Mutating a nanobody against a TIGR03067 domain-containing protein

The target is a TIGR03067 domain-containing protein from Longimicrobium, possibly a single domain of it: MPDRASAMLRALAGNWRLDPARPELEAVFGDVALTITPGGEVLYAMRDGSAAVELHAVVVIENGRAWMDAGGGEMSPLVLTDDGFLLMDEGEAQAAFVRAR

The starting nanobody, numbered sequentially along the chain, is: QVQLQESGGGLVQPGGSLRLSCAASGFTDSIRAYGWFRQAPGKEREFVAASMRYPRATNYADSVKGRFTISTDNAKNTVYLQMNSLNSGDTAVYYCAASTRYSEDYVSPSDYDYWGQGTQVTVSS

The two are predicted to dock like this:
């Protein structure tokens, strides 16, 4: 159903920052943030002091599940939890984001 | 500090395959990406492939796409370069590199903080 994929993209859309209650995440992932559009475009922002680098990725929806594809065909599962966390699974480590603003 | 040690180079016939390995040791938790570069005699060092740790992504030089595959085993702190369908244009010293910084694409040598000593790959009939 195309409505389910659109609903999932709308639920993921927004501005996301690493969970500030879990400072260990910044030690692993760095100072990072996501902006996701309703169309599934992702801006993955990475900051190193005053410098900022932006990576463009896309959300892929298949069989009721979401992934982030940042290039090269390797995809990271994305999960939106009931309590409002966005989880990005990198295998050996998992980032947890909260909505910014 | 991070030390990088390449292995797996050698002599191979055209059309053949080799797998390069690069073992990283030291403070590897800060590594954000690994890269492979190569340098043929009389030429500048050129980008071959990169693997970003977070988020997962890879990048390849156009000349190797579809033939070479970069991969990592983070439990072993090892990065690999599988090289298939080799031709004489692939003859070079191959260097492993590691970056502790962010880059949009990791294609520039200046993106990388640590370098291995290199391993020779020679493709000849």
């Amino acid at each position: 159903m195309p409505d389910r994929a659109s609903a999932m993209l709308r639920a993921l859309a927004g501005n996301w920052r690493l969970d500030p209650a879990r400072p260990e995440l910044e030690a692993v992932f760095g100072d990072v943030a996501l902006t996701i559009t309703p169309g599934g475009e992702v801006l993955y922002a990475m900051r190193d002091g005053s410098a900022a680098v932006e990576l463009h990725a896309v959300v892929v929806i298949e069989n009721g599940r979401a992934w982030m594809d940042a290039g090269g065909g390797e995809m990271s599962p994305l999960v939106l939890t009931d309590d409002g966390f966005l989880l990005m699974d990198e295998g050996e480590a998992q980032a947890a984001f909260v909505r910014a603003r | 500090q991070v030390q990088l040690q390449e292995s797996g180079g050698g002599l191979v016939q055209p059309g053949g395959s080799l797998r390069l390995s690069c073992a990283a040791s030291g403070f590897t938790d800060s590594i954000r990406a690994y890269g492979w570069f190569r340098q043929a005699p009389g030429k500048e060092r050129e980008f071959v492939a990169a693997s970003m740790r977070y988020p997962r992504a890879t990048n390849y030089a156009d000349s190797v796409k579809g033939r070479f595959t970069i991969s990592t085993d983070n439990a072993k702190n090892t990065v690999y370069l599988q090289m298939n369908s080799l031709n004489s244009g692939d003859t070079a010293v191959y260097y492993c590199a590691a970056s502790t910084r962010y880059s949009e694409d990791y294609v520039s040598p200046s993106d990388y903080d640590y370098w291995g000593q290199g391993t020779q790959v020679t493709v000849s009939s």

All structures and effects described here are model predictions, untested by experiment.

R56N, in the nanobody's CDR2, is predicted to bind far worse than the starting design, our first baseline. Arg56 forms a salt bridge with target Glu90, lies against Glu74 and hydrogen-bonds to the backbone of Met75 and Asp89. The variant cannot be placed reliably on the target, probably because asparagine is too short and lacks the positive charge this acidic patch favors.

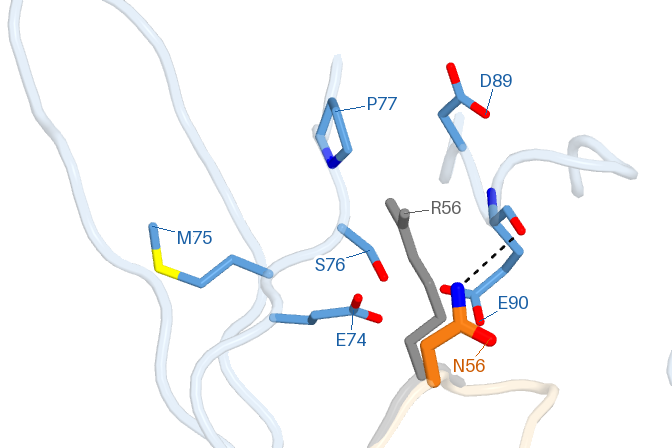
R56N near target Glu74, Asp89 and Glu90, with the old side chain gray, the new one orange and target residues blue. Here and below, any dashes link polar atoms that lie close in one sampled model; some don't hold up in repeat predictions, and the text doesn't count them.

P55L, next door in CDR2, is expected to be a much weaker binder. Pro55 nestles among target Tyr44, Leu55, Met68 and Ala70, whereas the leucine variant has no dependable binding position. Leucine is also hydrophobic, so proline's compact shape or its restraint on the loop may be what matters.

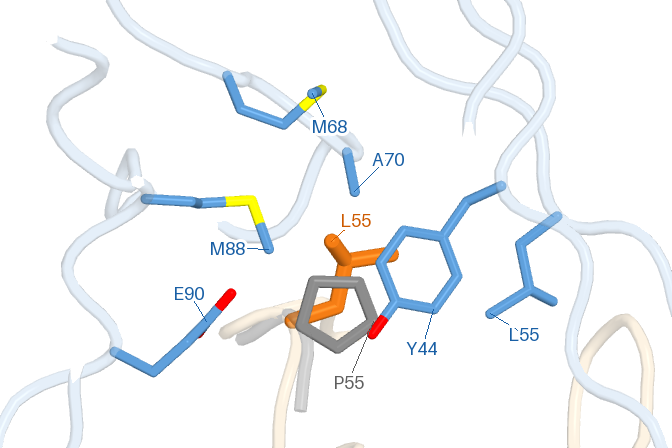
P55L with target Tyr44, Leu55, Met68 and Ala70.

P55F/R101I/Y102T is expected to hurt badly, and its placement is uncertain. Besides replacing Pro55, it removes CDR3's Tyr102, which rests against target Met46, Arg47, Asp48 and Val53 and hydrogen-bonds to the Phe29 backbone. Binder Arg101 has no consistent contact. Losing the proline could be enough, but the effects cannot be separated.

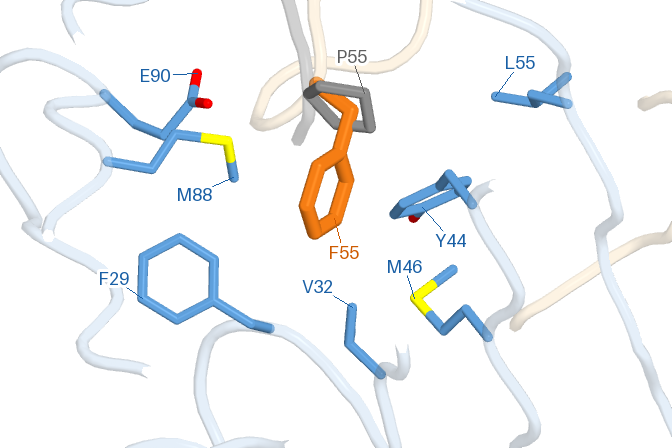
P55F with target Tyr44, Met46 and Leu55.

Y102P/S103N/D105L, all in CDR3, leaves predicted binding about the same, so the baseline stays. Pro102 retains target Met46, Asp48 and Val53 but loses Arg47 and the hydrogen bond. Binder position 103 only grazes the target and 105 makes no lasting contact, before or after. Tyrosine's hydroxyl appears dispensable here.

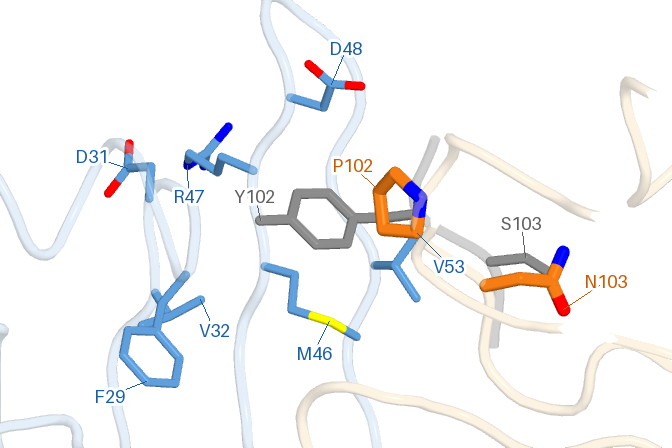
Y102P and S103N with target Met46, Arg47, Asp48 and Val53.

R32S/R53P/A57G is predicted to bind much worse, with no trustworthy arrangement of the complex. Binder Arg32 in CDR1 and Arg53 in CDR2 only brush the target, while Ala57 sits against target Ala70 and Gly71. These modest contacts hardly explain the result, though a new proline and glycine could distort CDR2.

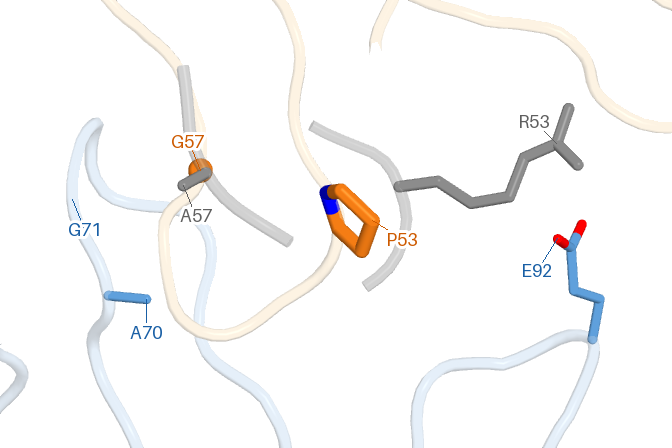
A57G and R53P laid onto the earlier design's pose, with target Ala70, Gly71 and Glu92.

P55E/R56K/Y102R is expected to be a far weaker binder, and its position on the target is unresolved. It puts charges where binder Pro55 and Tyr102 meet largely hydrophobic surfaces. Lysine keeps Arg56's charge but offers fewer hydrogen bonds. Any of these could contribute, so lysine cannot be judged alone.

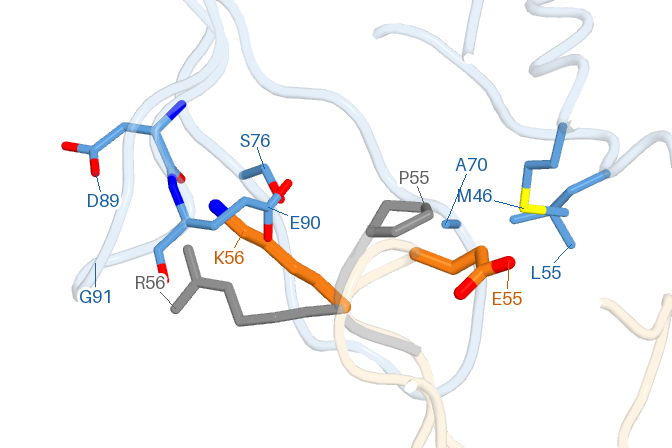
R56K and P55E laid onto the earlier design's pose, with target Met46, Leu55, Asp89 and Glu90.

Y102L is predicted to bind better and becomes the baseline. Leu102 gives up the hydrogen bond to target Phe29, keeps Met46, Arg47, Asp48 and Val53, and adds Ala51. A branched aliphatic side chain seems to fit this patch better than the aromatic ring.

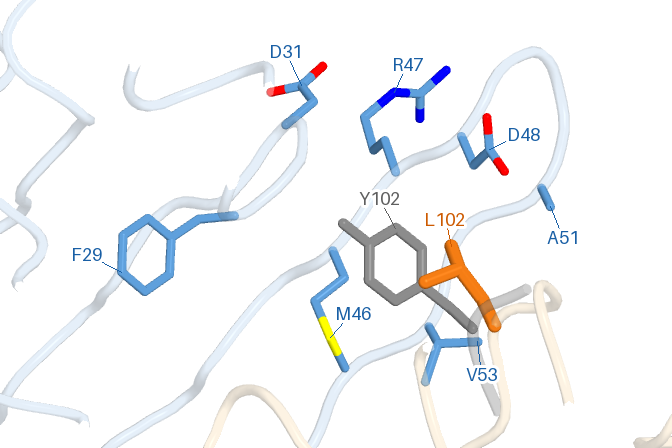
Y102L with target Phe29, Met46, Arg47, Asp48, Ala51 and Val53.

S99A/S103F makes little difference to predicted binding and is not kept. In CDR3, position 99 stays clear of the target, and Phe103 skims target Val53 just as serine does. Contacts shift in CDR2, where Pro55 gains target Met46 and Arg56 trades a backbone hydrogen bond with Glu90 for one with Gly72, to no net benefit.

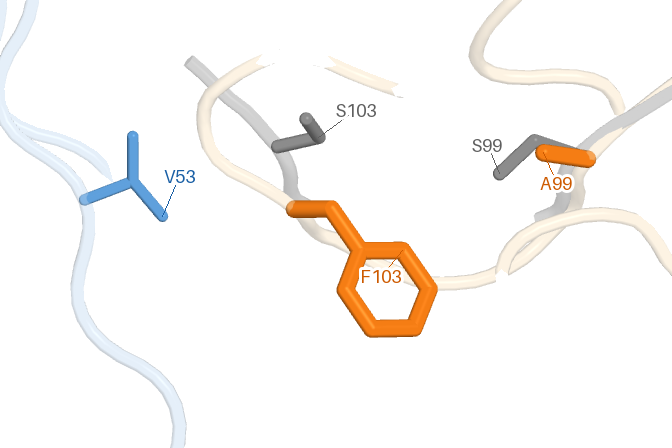
S103F and S99A with target Val53.

Y54F, in CDR2, is expected neither to help nor to hurt, and the baseline keeps tyrosine. Both rings lie against target Val28, Phe29, Glu90 and Ala93, and phenylalanine also reaches Glu92. In this baseline, the ring seems to do the work without needing the hydroxyl.

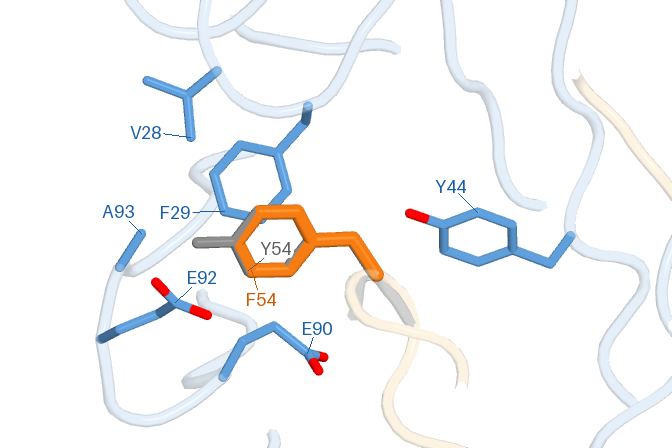
Y54F with target Val28, Phe29, Glu90, Glu92 and Ala93.

Y54G/E104Y is predicted to bind far worse and yields no reliable complex. Glycine strips away the binder's ring at 54, while tyrosine adds bulk where CDR3's Glu104 meets target Val53. Either could be responsible.

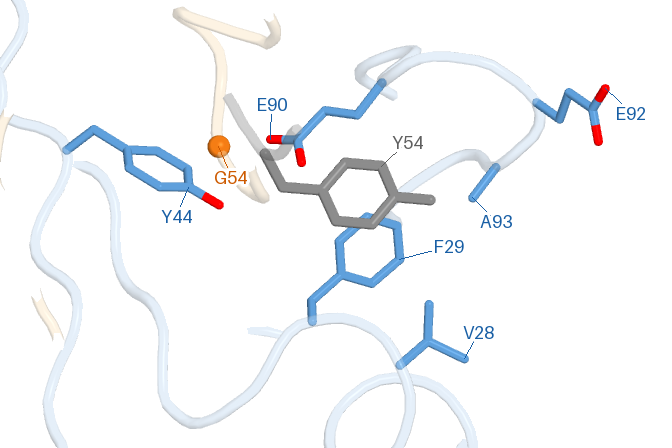
Y54G with target Val28, Phe29, Glu90 and Ala93.

Y54F/A57F/L102P is expected to be a weaker binder. Phe54 keeps the ring's contacts, but Phe57 leaves target Ala70 and Gly71 for Leu55, and Pro102 loses target Arg47 and Ala51. Binder Pro55 also loses Ala70, and Thr58 exchanges its backbone bond with target Gly71 for a bond to Gly72. Since Y54F alone is neutral, bulk at 57 and the loss of Leu102 are the likelier causes.

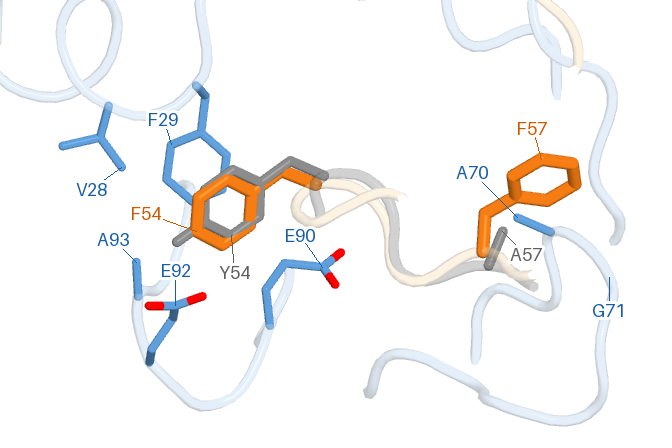
Y54F and A57F with target Phe29, Ala70, Gly71 and Glu90.

With E104T, predicted binding is essentially unchanged, and the mutation is dropped. The binder side chain moves from target Val53 to Leu55 on the same strand. Glu104 has no salt bridge to lose, which may explain why a small neutral residue serves equally well.

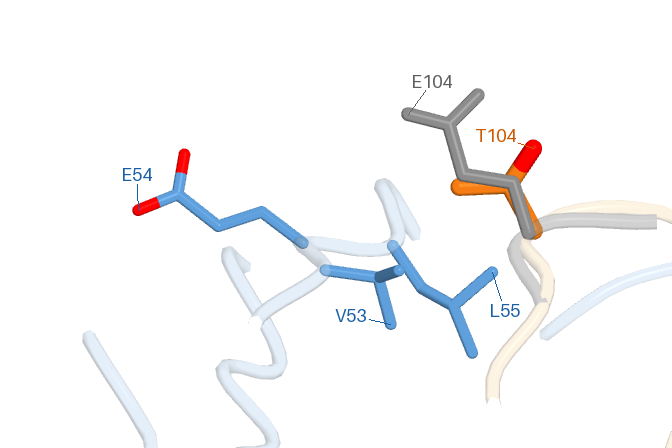
E104T with target Val53, Glu54 and Leu55.

T58A/S103F/E104D is expected to help, and all three mutations enter the baseline. In CDR2, Ala58 loses threonine's backbone hydrogen bond with target Gly71. Phe103 still only grazes target Val53, and Asp104 keeps that contact. Elsewhere, binder Arg32 gains target Asp48, Pro55 gains Met46 and Arg56 bonds to the Gly72 backbone. The last two shifts also occur with the neutral S99A/S103F, so the contacts do not clearly explain the gain, and no single mutation earns the credit.

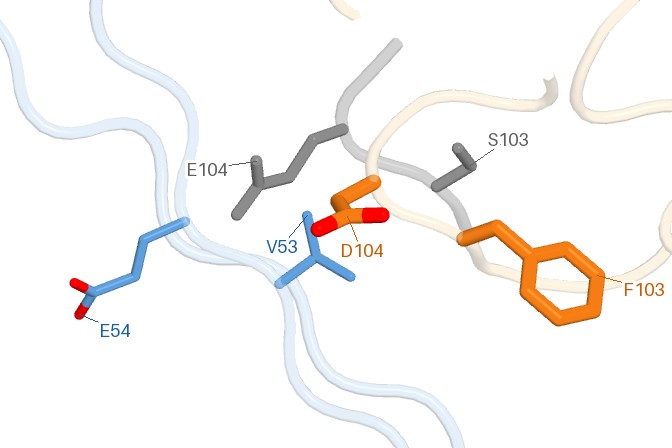
E104D and S103F with target Val53 and Glu54.

Y54N/P55H/R56N is predicted to bind much worse, with no convincing placement. It removes the binder's ring beside target Phe29, the proline against Tyr44 and Met46, and the arginine that now forms salt bridges with Glu74 and Glu90. R56N alone is already very damaging in the starting design, so this says little about the other two.

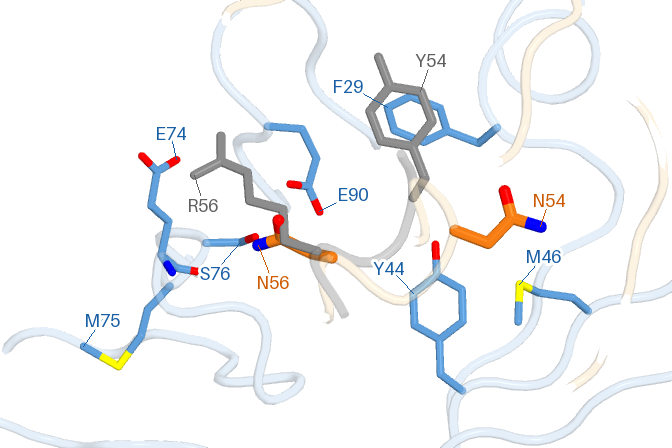
R56N and Y54N laid onto the earlier design's pose, with target Phe29, Glu74 and Glu90.

M52W/A57S, both in CDR2, is expected to be a stronger binder and becomes the baseline. Trp52 keeps methionine's contact with target Leu55 but not Met46, and binder Tyr54 loses target Val28. Ser57 stays against target Ala70 and adds a hydrogen bond to its backbone. That bond or tryptophan's broad face could supply the gain, as neither mutation is tried alone.

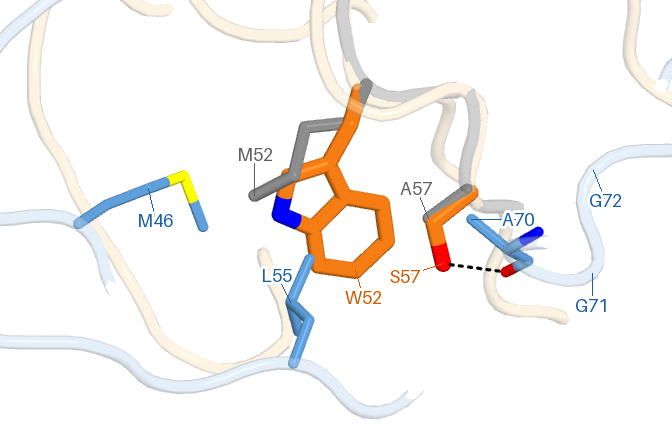
A57S and M52W with target Met46, Leu55 and Ala70.

W52V/Y54T is expected to hurt severely. Val52 no longer holds target Leu55. Thr54 keeps target Phe29 and Glu90 and hydrogen-bonds to Tyr44 and Glu90, but loses Glu92. Binder Arg56 also loses its bonds to the Gly72 and Glu90 backbones and its salt bridge with Glu92. The new polar contacts apparently cannot make up for shrinking both aromatic side chains.

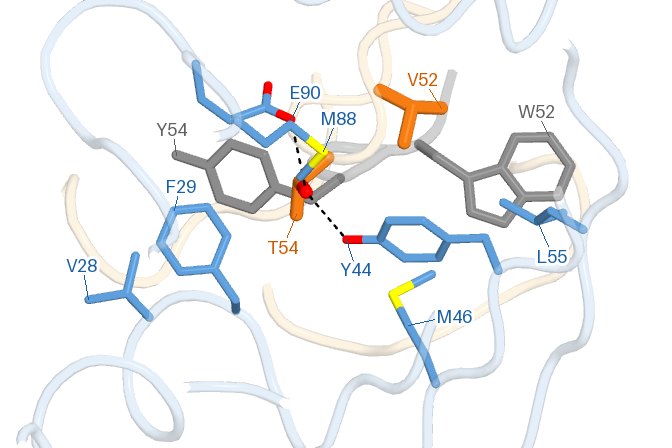
Y54T and W52V with target Phe29, Tyr44, Leu55 and Glu90.

Y54F/D104Y is predicted to bind far worse, leaving the complex poorly defined. Binder Tyr54 hydrogen-bonds to target Glu92 in this baseline, so its hydroxyl may matter more than before. However, Y54F alone is neutral earlier, and both variants that put tyrosine at 104, beside target Val53, fare very poorly. Bulk there is a reasonable suspect, though it is never isolated.

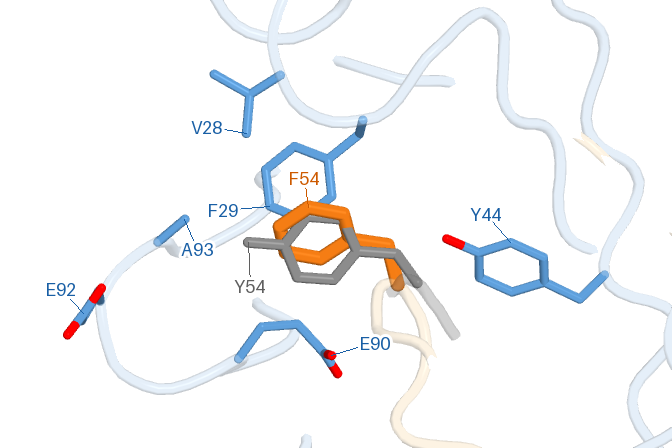
Y54F with target Phe29, Glu90 and Glu92.

The best design overall carries M52W/A57S/T58A/Y102L/S103F/E104D. It is predicted to bind far better than the starting design, with a confidently modelled interface.

Its sequence is: QVQLQESGGGLVQPGGSLRLSCAASGFTDSIRAYGWFRQAPGKEREFVAASWRYPRSANYADSVKGRFTISTDNAKNTVYLQMNSLNSGDTAVYYCAASTRLFDDYVSPSDYDYWGQGTQVTVSS

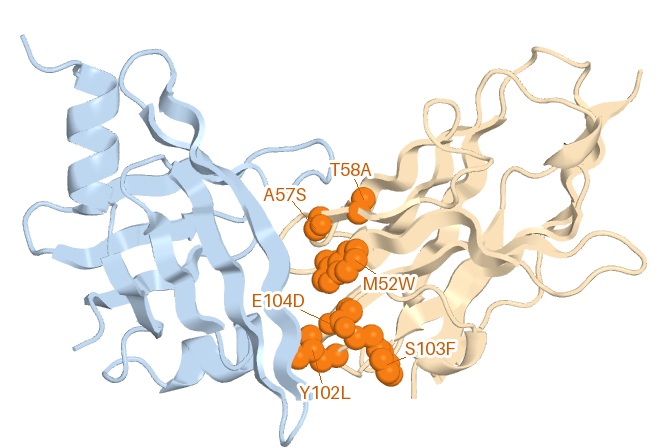
The whole final complex, with the target pale blue, the binder pale orange and side chains that differ from the start as orange spheres.

The predictions favor a binder anchored by CDR2 positions 54 to 56. They call for an aromatic ring at 54 against target Phe29 and Glu90, proline at 55 against Tyr44, Met46, Leu55 and Ala70, and arginine at 56 among Glu74, Glu90 and Glu92. On either side, they favor the pairing of a large hydrophobic residue at 52, over target Leu55, with a small hydrogen-bonding one at 57, beside Ala70.

In CDR3, leucine is the preferred residue tried at 102, covering the target's Met46 to Val53 patch. Position 104 accepts glutamate, aspartate or threonine, while 99, 103 and 105 appear tolerant. Binder Arg32 forms a salt bridge with target Asp48 and framework Asn74 hydrogen-bonds to Glu92, though neither is tested alone.

The clearest changes to avoid, by these predictions, are replacing Pro55 or swapping Arg56 for a short neutral residue. Shrinking the aromatics at 52 and 54, or adding bulky rings at 57 and 104, also looks unfavorable, although that evidence comes only from combined mutations.